# Nanobody variants against a pyridoxamine 5'-phosphate oxidase family protein from Acidimicrobiia

Target sequence: MGTVAGDTVPWADFEHADPTLARLVQERLESHRHAVLATLRTDGSPRLSGMEAPIRSGQLWLAMTPGSLKAEDLGRDPRYSLHSAPDSEDLSEGDARIDGVVLAADPGQQAEFVAGHRYHVEDPSIMELYLALIKGVVLVRVLEDSLLIESWTPSRGRSTQRRQ

Starting nanobody sequence: QVQLQESGGGLVQAGGSLRLSCAKSGRDDDIFVMGWFRQAPGKEREFVAAINLFLRATNYADSVKGRFTILRDKGMNTAYLQMNSLEPEDTAVYYCAAVDSMFPKEGEYDFWGQGTQVTVSS

Predicted structure:
């Protein structure tokens, strides 16, 4: 097991620790309807799929079709990586990536997620809804003719590299 | 590519009923929601009803609640709009729409049918 308890945090903790980076990352994730999710197949090989990853009520949510292959992957191995839709070739807005593990939403969290929508959900217990806990964040963009690489982890906080 | 075909429109007397059908075909990976919109002459297209094909979650415009019901078939390829207690102001072209978002905002539907006319006479 490579993951240690306490080295992952919910979105709210990341946002509180680094509100500027969290805003930029959120803007990248919300630039398109779908981000790209990476999960692990039974044999450990990667699966990529498009999905919505809304940020609401202090959580990064992953909502998916019941019984989908990505939901089955996460039920078996909760590790994920989430990448914003790729930016333009000049990276002026940037690319964002979040890595971590998921937790299945409990009934109270399911109710909270649904309350933010106008849909009448006939049976909320069948939702495949996960909270994405954060182990690390990376934002890459071009700023002033340099490549700016900003990373964040709960233990280290923000680290910034600039390359020409 | 997802294709949508409406059917079931026509002329009906006020107080009557119609059932519209929308069949989707083609590549439909990750289509989560099908919905109905309508546009009366000289008016903006407005939302009527939507259903999530997997969760059976529904949403209705206030003007149709209690009168219209959106349903889906077992195969998840057809959405229906049962319209009861029809009024002359329900007269419009009704469009089926679909999207690959679990909880779409009104402007986020990407796939559209050609429309079917519903005319309610007094």
């Amino acid at each position: 097991m490579g993951t240690v308890a306490g080295d992952t945090v919910p979105w709210a903790d990341f946002e509180h620790a680094d509100p500027t980076l969290a805003r930029l990352v959120q803007e990248r994730l919300e630039s398109h309807r779908h981000a790209v999710l990476a999960t692990l197949r039974t044999d450990g090989s990667p699966r990529l799929s498009g999905m919505e990853a809304p940020i609401r009520s202090g959580q990064l949510w992953l909502a998916m079709t019941p019984g989908s292959l990505k939901a089955e992957d996460l039920g078996r191995d909760p590790r994920y990586s989430l990448h914003s839709a790729p930016d333009s070739e000049d990276l002026s807005e940037g690319d964002a990536r979040i890595d971590g593990v998921v937790l299945a939403a409990d009934p109270g969290q399911q109710a909270e997620f649904v309350a933010g929508h106008r849909y009448h959900v006939e049976d909320p217990s069948i939702m495949e809804l996960y909270l994405a806990l954060i182990k690390g964040v990376v934002l890459v963009r071009v700023l002033e003719d340099s490549l700016l690489i900003e990373s964040w982890t709960p233990s280290r906080g923000r680290s910034t590299q600039r390359r020409q | 590519q997802v294709q949508l075909q409406e059917s079931g429109g026509g002329l009906v007397q006020a107080g009557g009923s119609l059932r519209l059908s929308c069949a989707k075909s083609g590549r439909d990976d990750d289509i989560f929601v099908m919905g109905w919109f309508r546009q009366a002459p000289g008016k903006e297209r407005e939302f009527v009803a939507a259903i999530n094909l997997f969760l059976r979650a529904t949403n209705y415009a206030d003007s149709v609640k209690g009168r219209f019901t959106i349903l889906r078939d077992k195969g998840m390829n057809t959405a229906y709009l049962q319209m009861n207690s029809l009024e002359p102001e329900d007269t419009a072209v009704y469009y089926c729409a679909a999207v690959d978002s679990m909880f779409p905002k009104e402007g986020e539907y990407d796939f559209w049918g050609q429309g079917t006319q519903v005319t309610v006479s007094s």

The site was mostly loop, comprising target R33, H34, E52, T65, P66, H117–V121 and M127, with A63 and M64 on a strand and F113 and I126 in helices. Numbering is sequential along each chain, without an antibody scheme. All structures and binding outcomes were computed, and none was tested experimentally.

Each round was compared with the parent, the best design up to that point. Swaps always refer to the nanobody.

## Round 1: A57T/T58I

In CDR2, A57 packed against target Y119 and V121, while T58 formed a backbone-to-backbone hydrogen bond with target H120. The pair was predicted to impair binding and was dropped. No reliable binding pose emerged, so neither swap could be singled out.

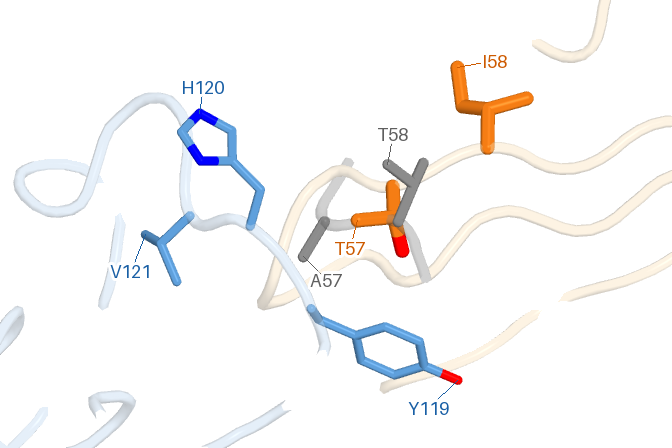
A57T/T58I beside target Y119, H120 and V121, with old side chains gray, new ones orange and target residues blue. These views use one predicted model apiece and draw its polar contacts as dashes; some don't hold up in repeat predictions, and the text doesn't count them.

## Round 2: D30S/S101G

D30 in CDR1 had no consistent target contact; S101 in CDR3 lay against target R33 and hydrogen-bonded to target E52. The modelled interface deteriorated, and the parent was retained. The complex could not be placed confidently. Glycine lacks the serine hydroxyl and loosens a loop, either of which may have contributed.

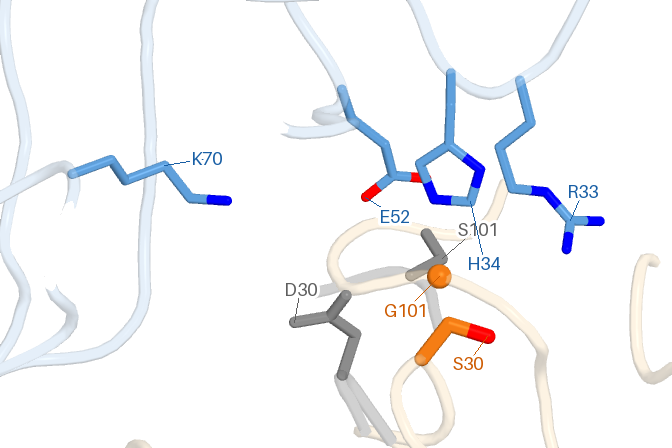
D30S/S101G with target R33, H34, E52 and K70.

## Round 3: D100N/S101G

CDR3 residue D100 formed a salt bridge with target R33, and both packed on target H34 and bonded to it through the backbone. Its swap accompanied the same removal of the S101 hydroxyl. This combination was predicted to be damaging and was discarded. The pose was again uncertain; S101G, common to both rounds, was a suspect but was not isolated.

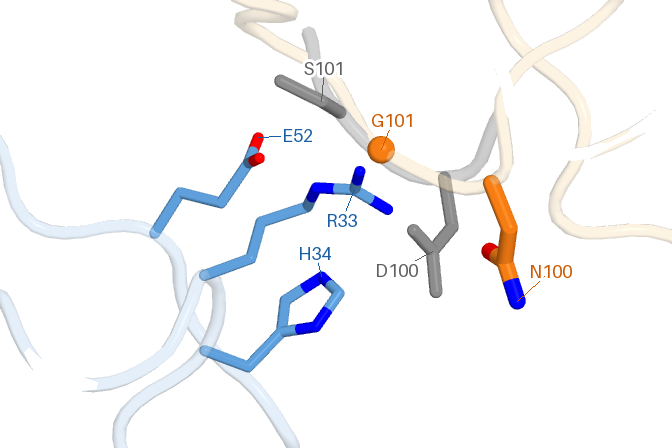
D100N/S101G near target R33, H34 and E52.

## Round 4: T58I

T58, the backbone partner of target H120, was changed alone. Binding was predicted to be impaired, so threonine stayed. No dependable pose was found. Isoleucine can make the same backbone bond, so the threonine side chain may instead have supported the local conformation.

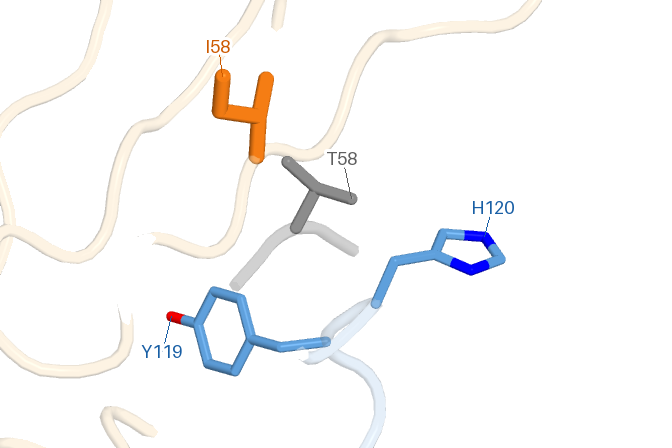
T58I beside target Y119 and H120.

## Round 5: M102F

M102 in CDR3 engaged target E52 through a backbone hydrogen bond. The modelled interface improved greatly, and the variant became the parent. F102 kept that bond and added packing on target A63 and M64, although binder S101 no longer lay against target R33. The broad, rigid ring probably filled nonpolar space that methionine had left unused.

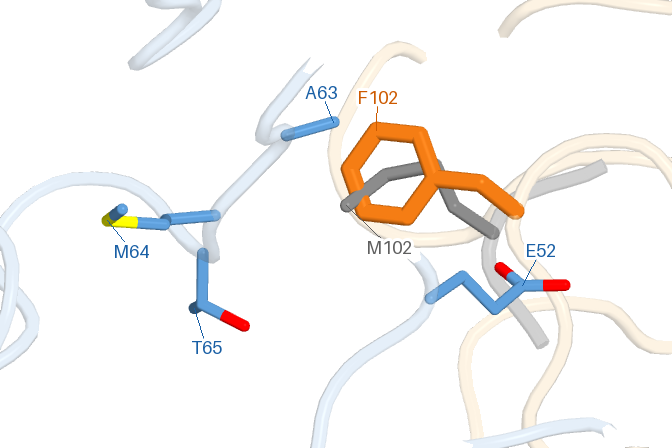
M102F with target E52, A63, M64 and T65.

## Round 6: F32Q/D100N

F32 in CDR1 rested on target T65, and D100 contacted target R33 and H34. Together the swaps were predicted to be advantageous, and both were carried forward. Q32 only grazed T65, while N100 kept the H34 contacts without the salt bridge. Binder F102 left target M64 and reached F113 and M127. This repacking may have outweighed the losses, but neither swap could be credited alone.

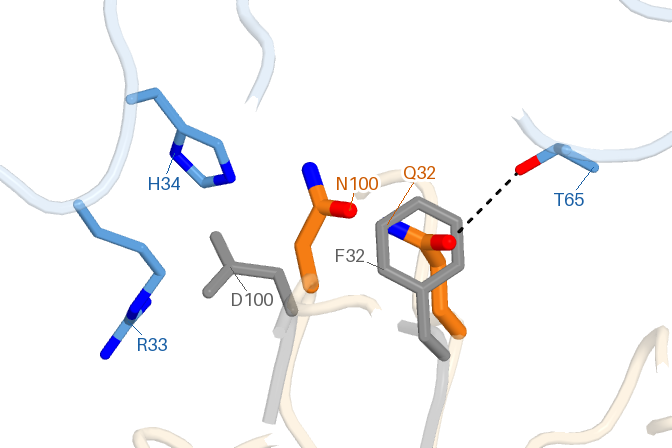
F32Q/D100N near target R33, H34 and T65.

## Round 7: A57S/E106G

A57 sat against target Y119 and V121, whereas E106 in CDR3 had no lasting contact. The pair was predicted to impair binding severely and was not kept. No convincing pose remained. A hydroxyl beside nonpolar side chains or a more flexible CDR3 could have been responsible.

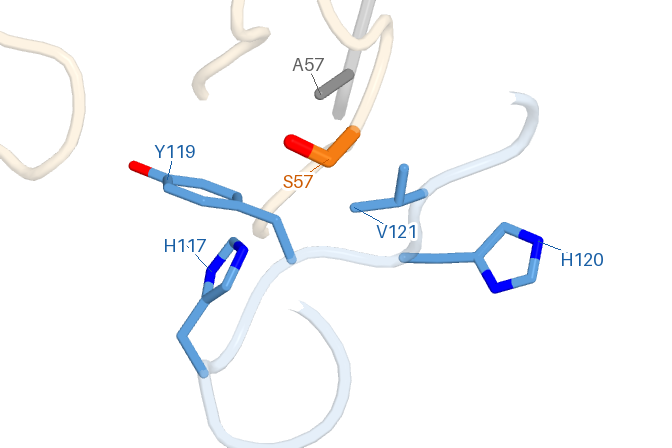
A57S with target H117, Y119, H120 and V121.

## Round 8: D28T

D28 in CDR1 made no persistent contact with the target. The swap was predicted to be tolerated, without a gain, and the parent stood. T28 also stayed clear of the target, which probably explains the indifference.

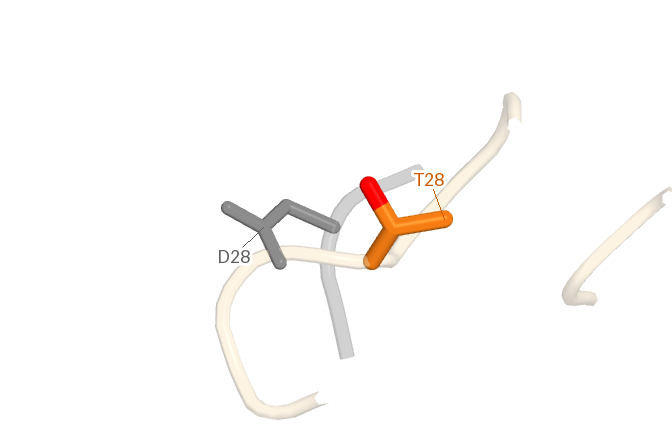
D28T, with no target residue near enough to be drawn.

## Round 9: N52Q

Binder N52, in CDR2, only brushed target Y119. Lengthening it was predicted to improve binding, and Q52 joined the parent. The glutamine lightly touched target T65 as well as Y119. Binder F102 regained target M64, while binder F54 lost a contact with target P66. These small shifts did not clearly explain the gain.

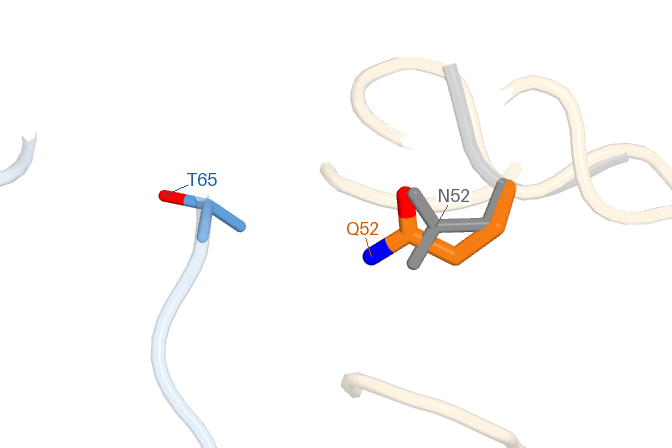
N52Q near target T65.

## Round 10: F102L

F102 now packed on target A63, M64, T65, F113 and M127, besides its backbone bond to E52. With leucine the modelled interface deteriorated, so phenylalanine remained. L102 preserved the bond but packed only on F113, and binder F103 picked up target V121. Hydrophobicity alone was apparently insufficient without the reach of the ring.

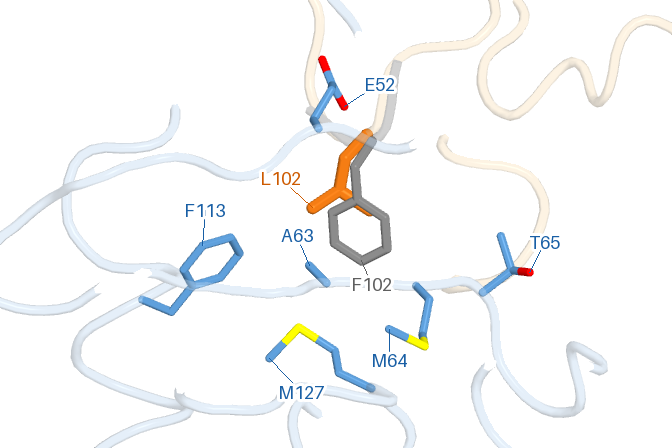
F102L among target E52, A63, M64, T65, F113 and M127.

## Round 11: N59W/Y109F

N59 in CDR2 lay against target R118 and Y119, and Y109 in CDR3 hydrogen-bonded to Y119. The double swap was predicted to be advantageous and formed the next parent. W59 kept the same partners, while F109 lost the bond and scarcely met Y119. Binder P104 gained a backbone bond to Y119 and binder F103 reached target V121, though binder A57 left Y119. An indole suits arginine and tyrosine neighbours, but the two swaps were not separated.

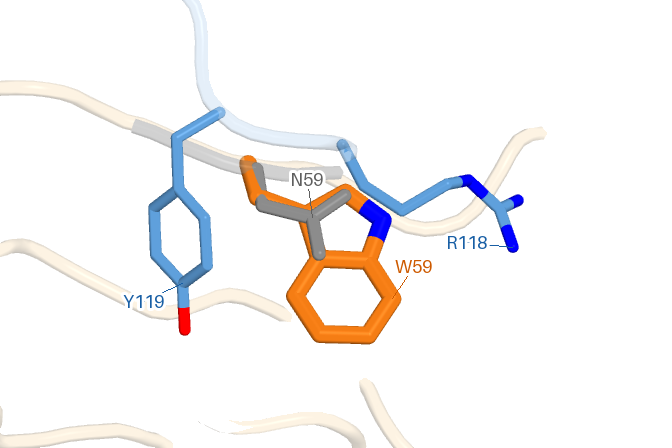
N59W beside target R118 and Y119.

## Round 12: A57M

In this parent, A57 packed only on target V121. Methionine was predicted to be highly damaging and was rejected. M57 additionally reached target I126 and M127, but the pose shifted. Binder Q32 and F54 lost target T65, and binder A50 lost target Y119, despite new contacts elsewhere. The long side chain probably displaced the nanobody, consistent with a tight space at position 57.

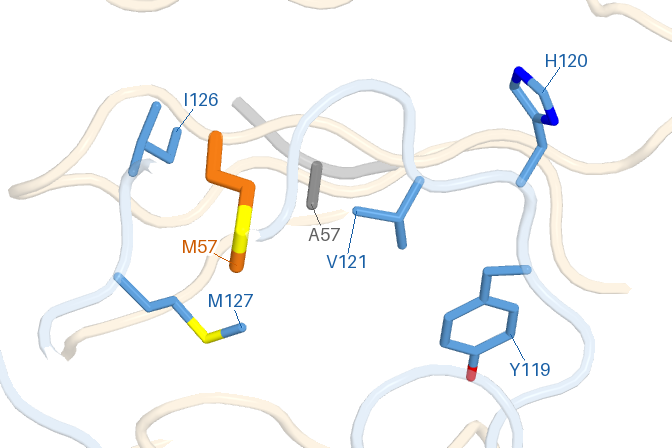
A57M with target Y119, H120, V121, I126 and M127.

## Round 13: L55N

L55 in CDR2 covered target P66, I126 and M127. The swap was predicted to impair binding, and leucine was retained. N55 held only I126, while binder F102 lost target M64 and T65. A polar amide was probably a poor match for this hydrophobic patch.

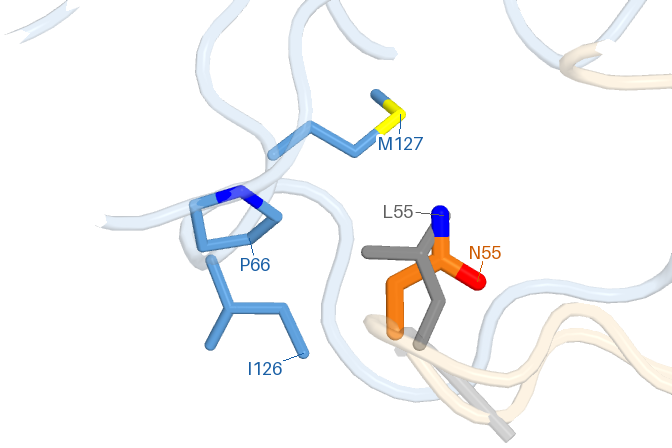
L55N against target P66, I126 and M127.

## Round 14: F54S/N100F

F54 in CDR2 packed on target T65, and N100 had packing and a backbone bond with target H34. The modelled interface deteriorated sharply, leaving the parent in place. S54 barely reached T65 and P66, F100 made only glancing contact with H34, and binder F102 lost target T65 and F113. Weakened contacts at either swapped position could have accounted for the decline.

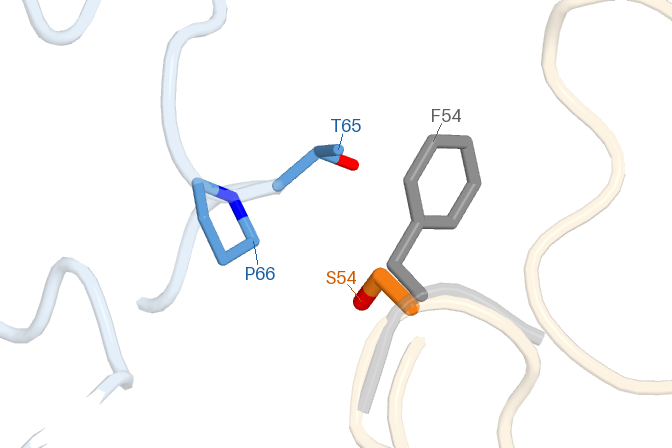
F54S near target T65 and P66.

## Round 15: F54L/S101R

The parent's F54 rested on target T65, and its S101 hydrogen-bonded to target E52. A large impairment of binding was predicted, and neither swap was adopted. L54 still packed on T65. R101 formed a salt bridge with E52 but also pressed against the positively charged target R33. Repulsion may have outweighed the bridge, although loss of the ring at 54 could also have mattered.

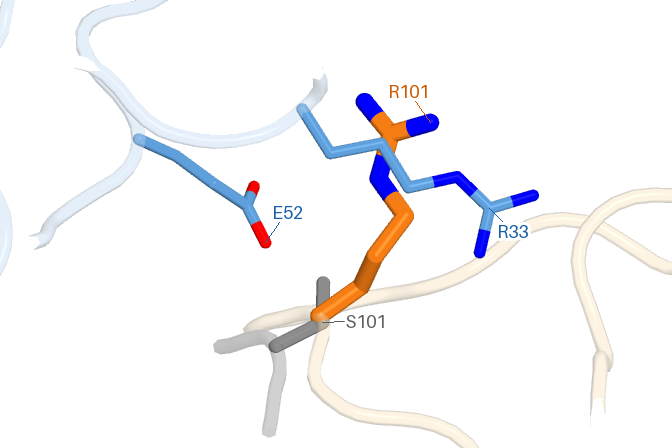
S101R with target R33 and E52.

## Round 16: F54T/F102V

F54 contacted target T65, while F102 spanned target A63–T65, F113 and M127. Replacing both rings was predicted to be very damaging, so both stayed. T54 packed on target P66 instead, and V102 retained only A63 and the backbone bond to target E52. As with leucine, a smaller residue at 102 probably left space unfilled, though the share due to T54 was unknown.

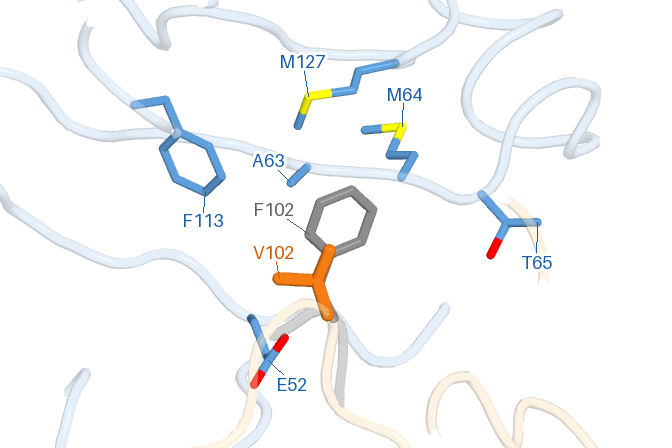
F102V among target E52, A63, M64, T65, F113 and M127.

## Round 17: F54Y

F54, lying on target T65, received a ring hydroxyl. The modelled interface was about as good as before, and the parent was kept. Y54 packed on target T65 and P66, suggesting that either aromatic ring fitted here.

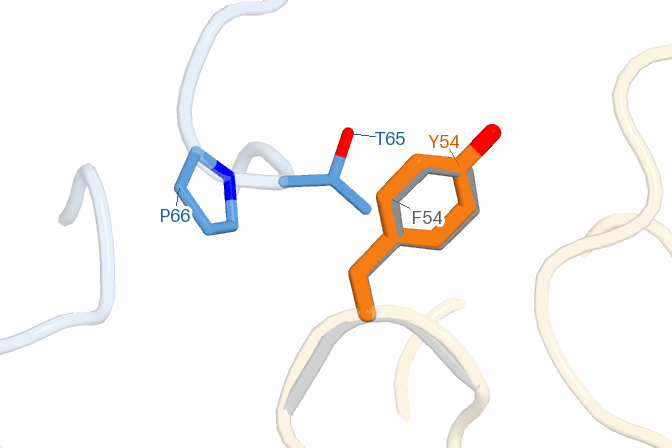
F54Y beside target T65 and P66.

## The final design and the target's preferences

The best design came from round 11 and carried F32Q/N52Q/N59W/D100N/M102F/Y109F. Its interface was modelled with confidence, and its predicted binding was far better than that of the starting nanobody.

Final sequence: QVQLQESGGGLVQAGGSLRLSCAKSGRDDDIQVMGWFRQAPGKEREFVAAIQLFLRATWYADSVKGRFTILRDKGMNTAYLQMNSLEPEDTAVYYCAAVNSFFPKEGEFDFWGQGTQVTVSS

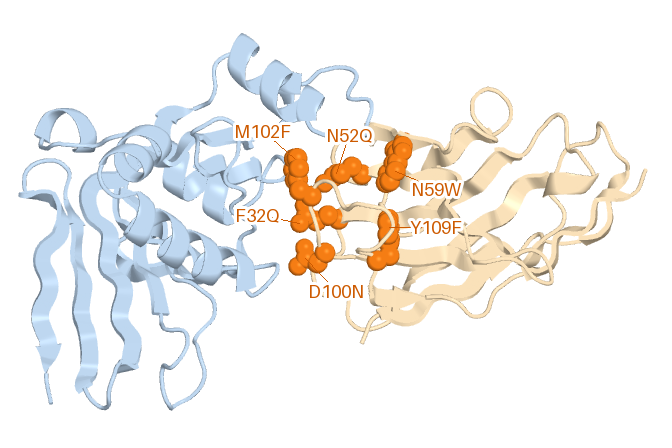
The final complex, with the target pale blue, the nanobody pale orange and side chains differing from the start as orange spheres.

The predictions favored hydrophobic packing led by phenylalanine at binder position 102, spanning target A63–T65, F113 and M127. They also favored leucine at 55 against target P66, I126 and M127, and accepted phenylalanine or tyrosine at 54 over target T65. Binder W59, F103 and P104 surrounded target Y119, while small A57 and adjacent T58 suited target V121 and H120. Glutamine was preferred to asparagine at binder 52, for unclear reasons.

On the polar side, the best model paired binder S101 with target E52, binder N100 with target H34, and binder E108 and D110 with target R33. A salt bridge from position 100 was dispensable.

The predictions argued against bulk at binder 57, isoleucine at 58, a polar amide at 55 and smaller aliphatic residues at 102. Glycine or arginine at 101, phenylalanine at 100 and nonaromatic residues at 54 also fared poorly, but were seen only alongside other swaps.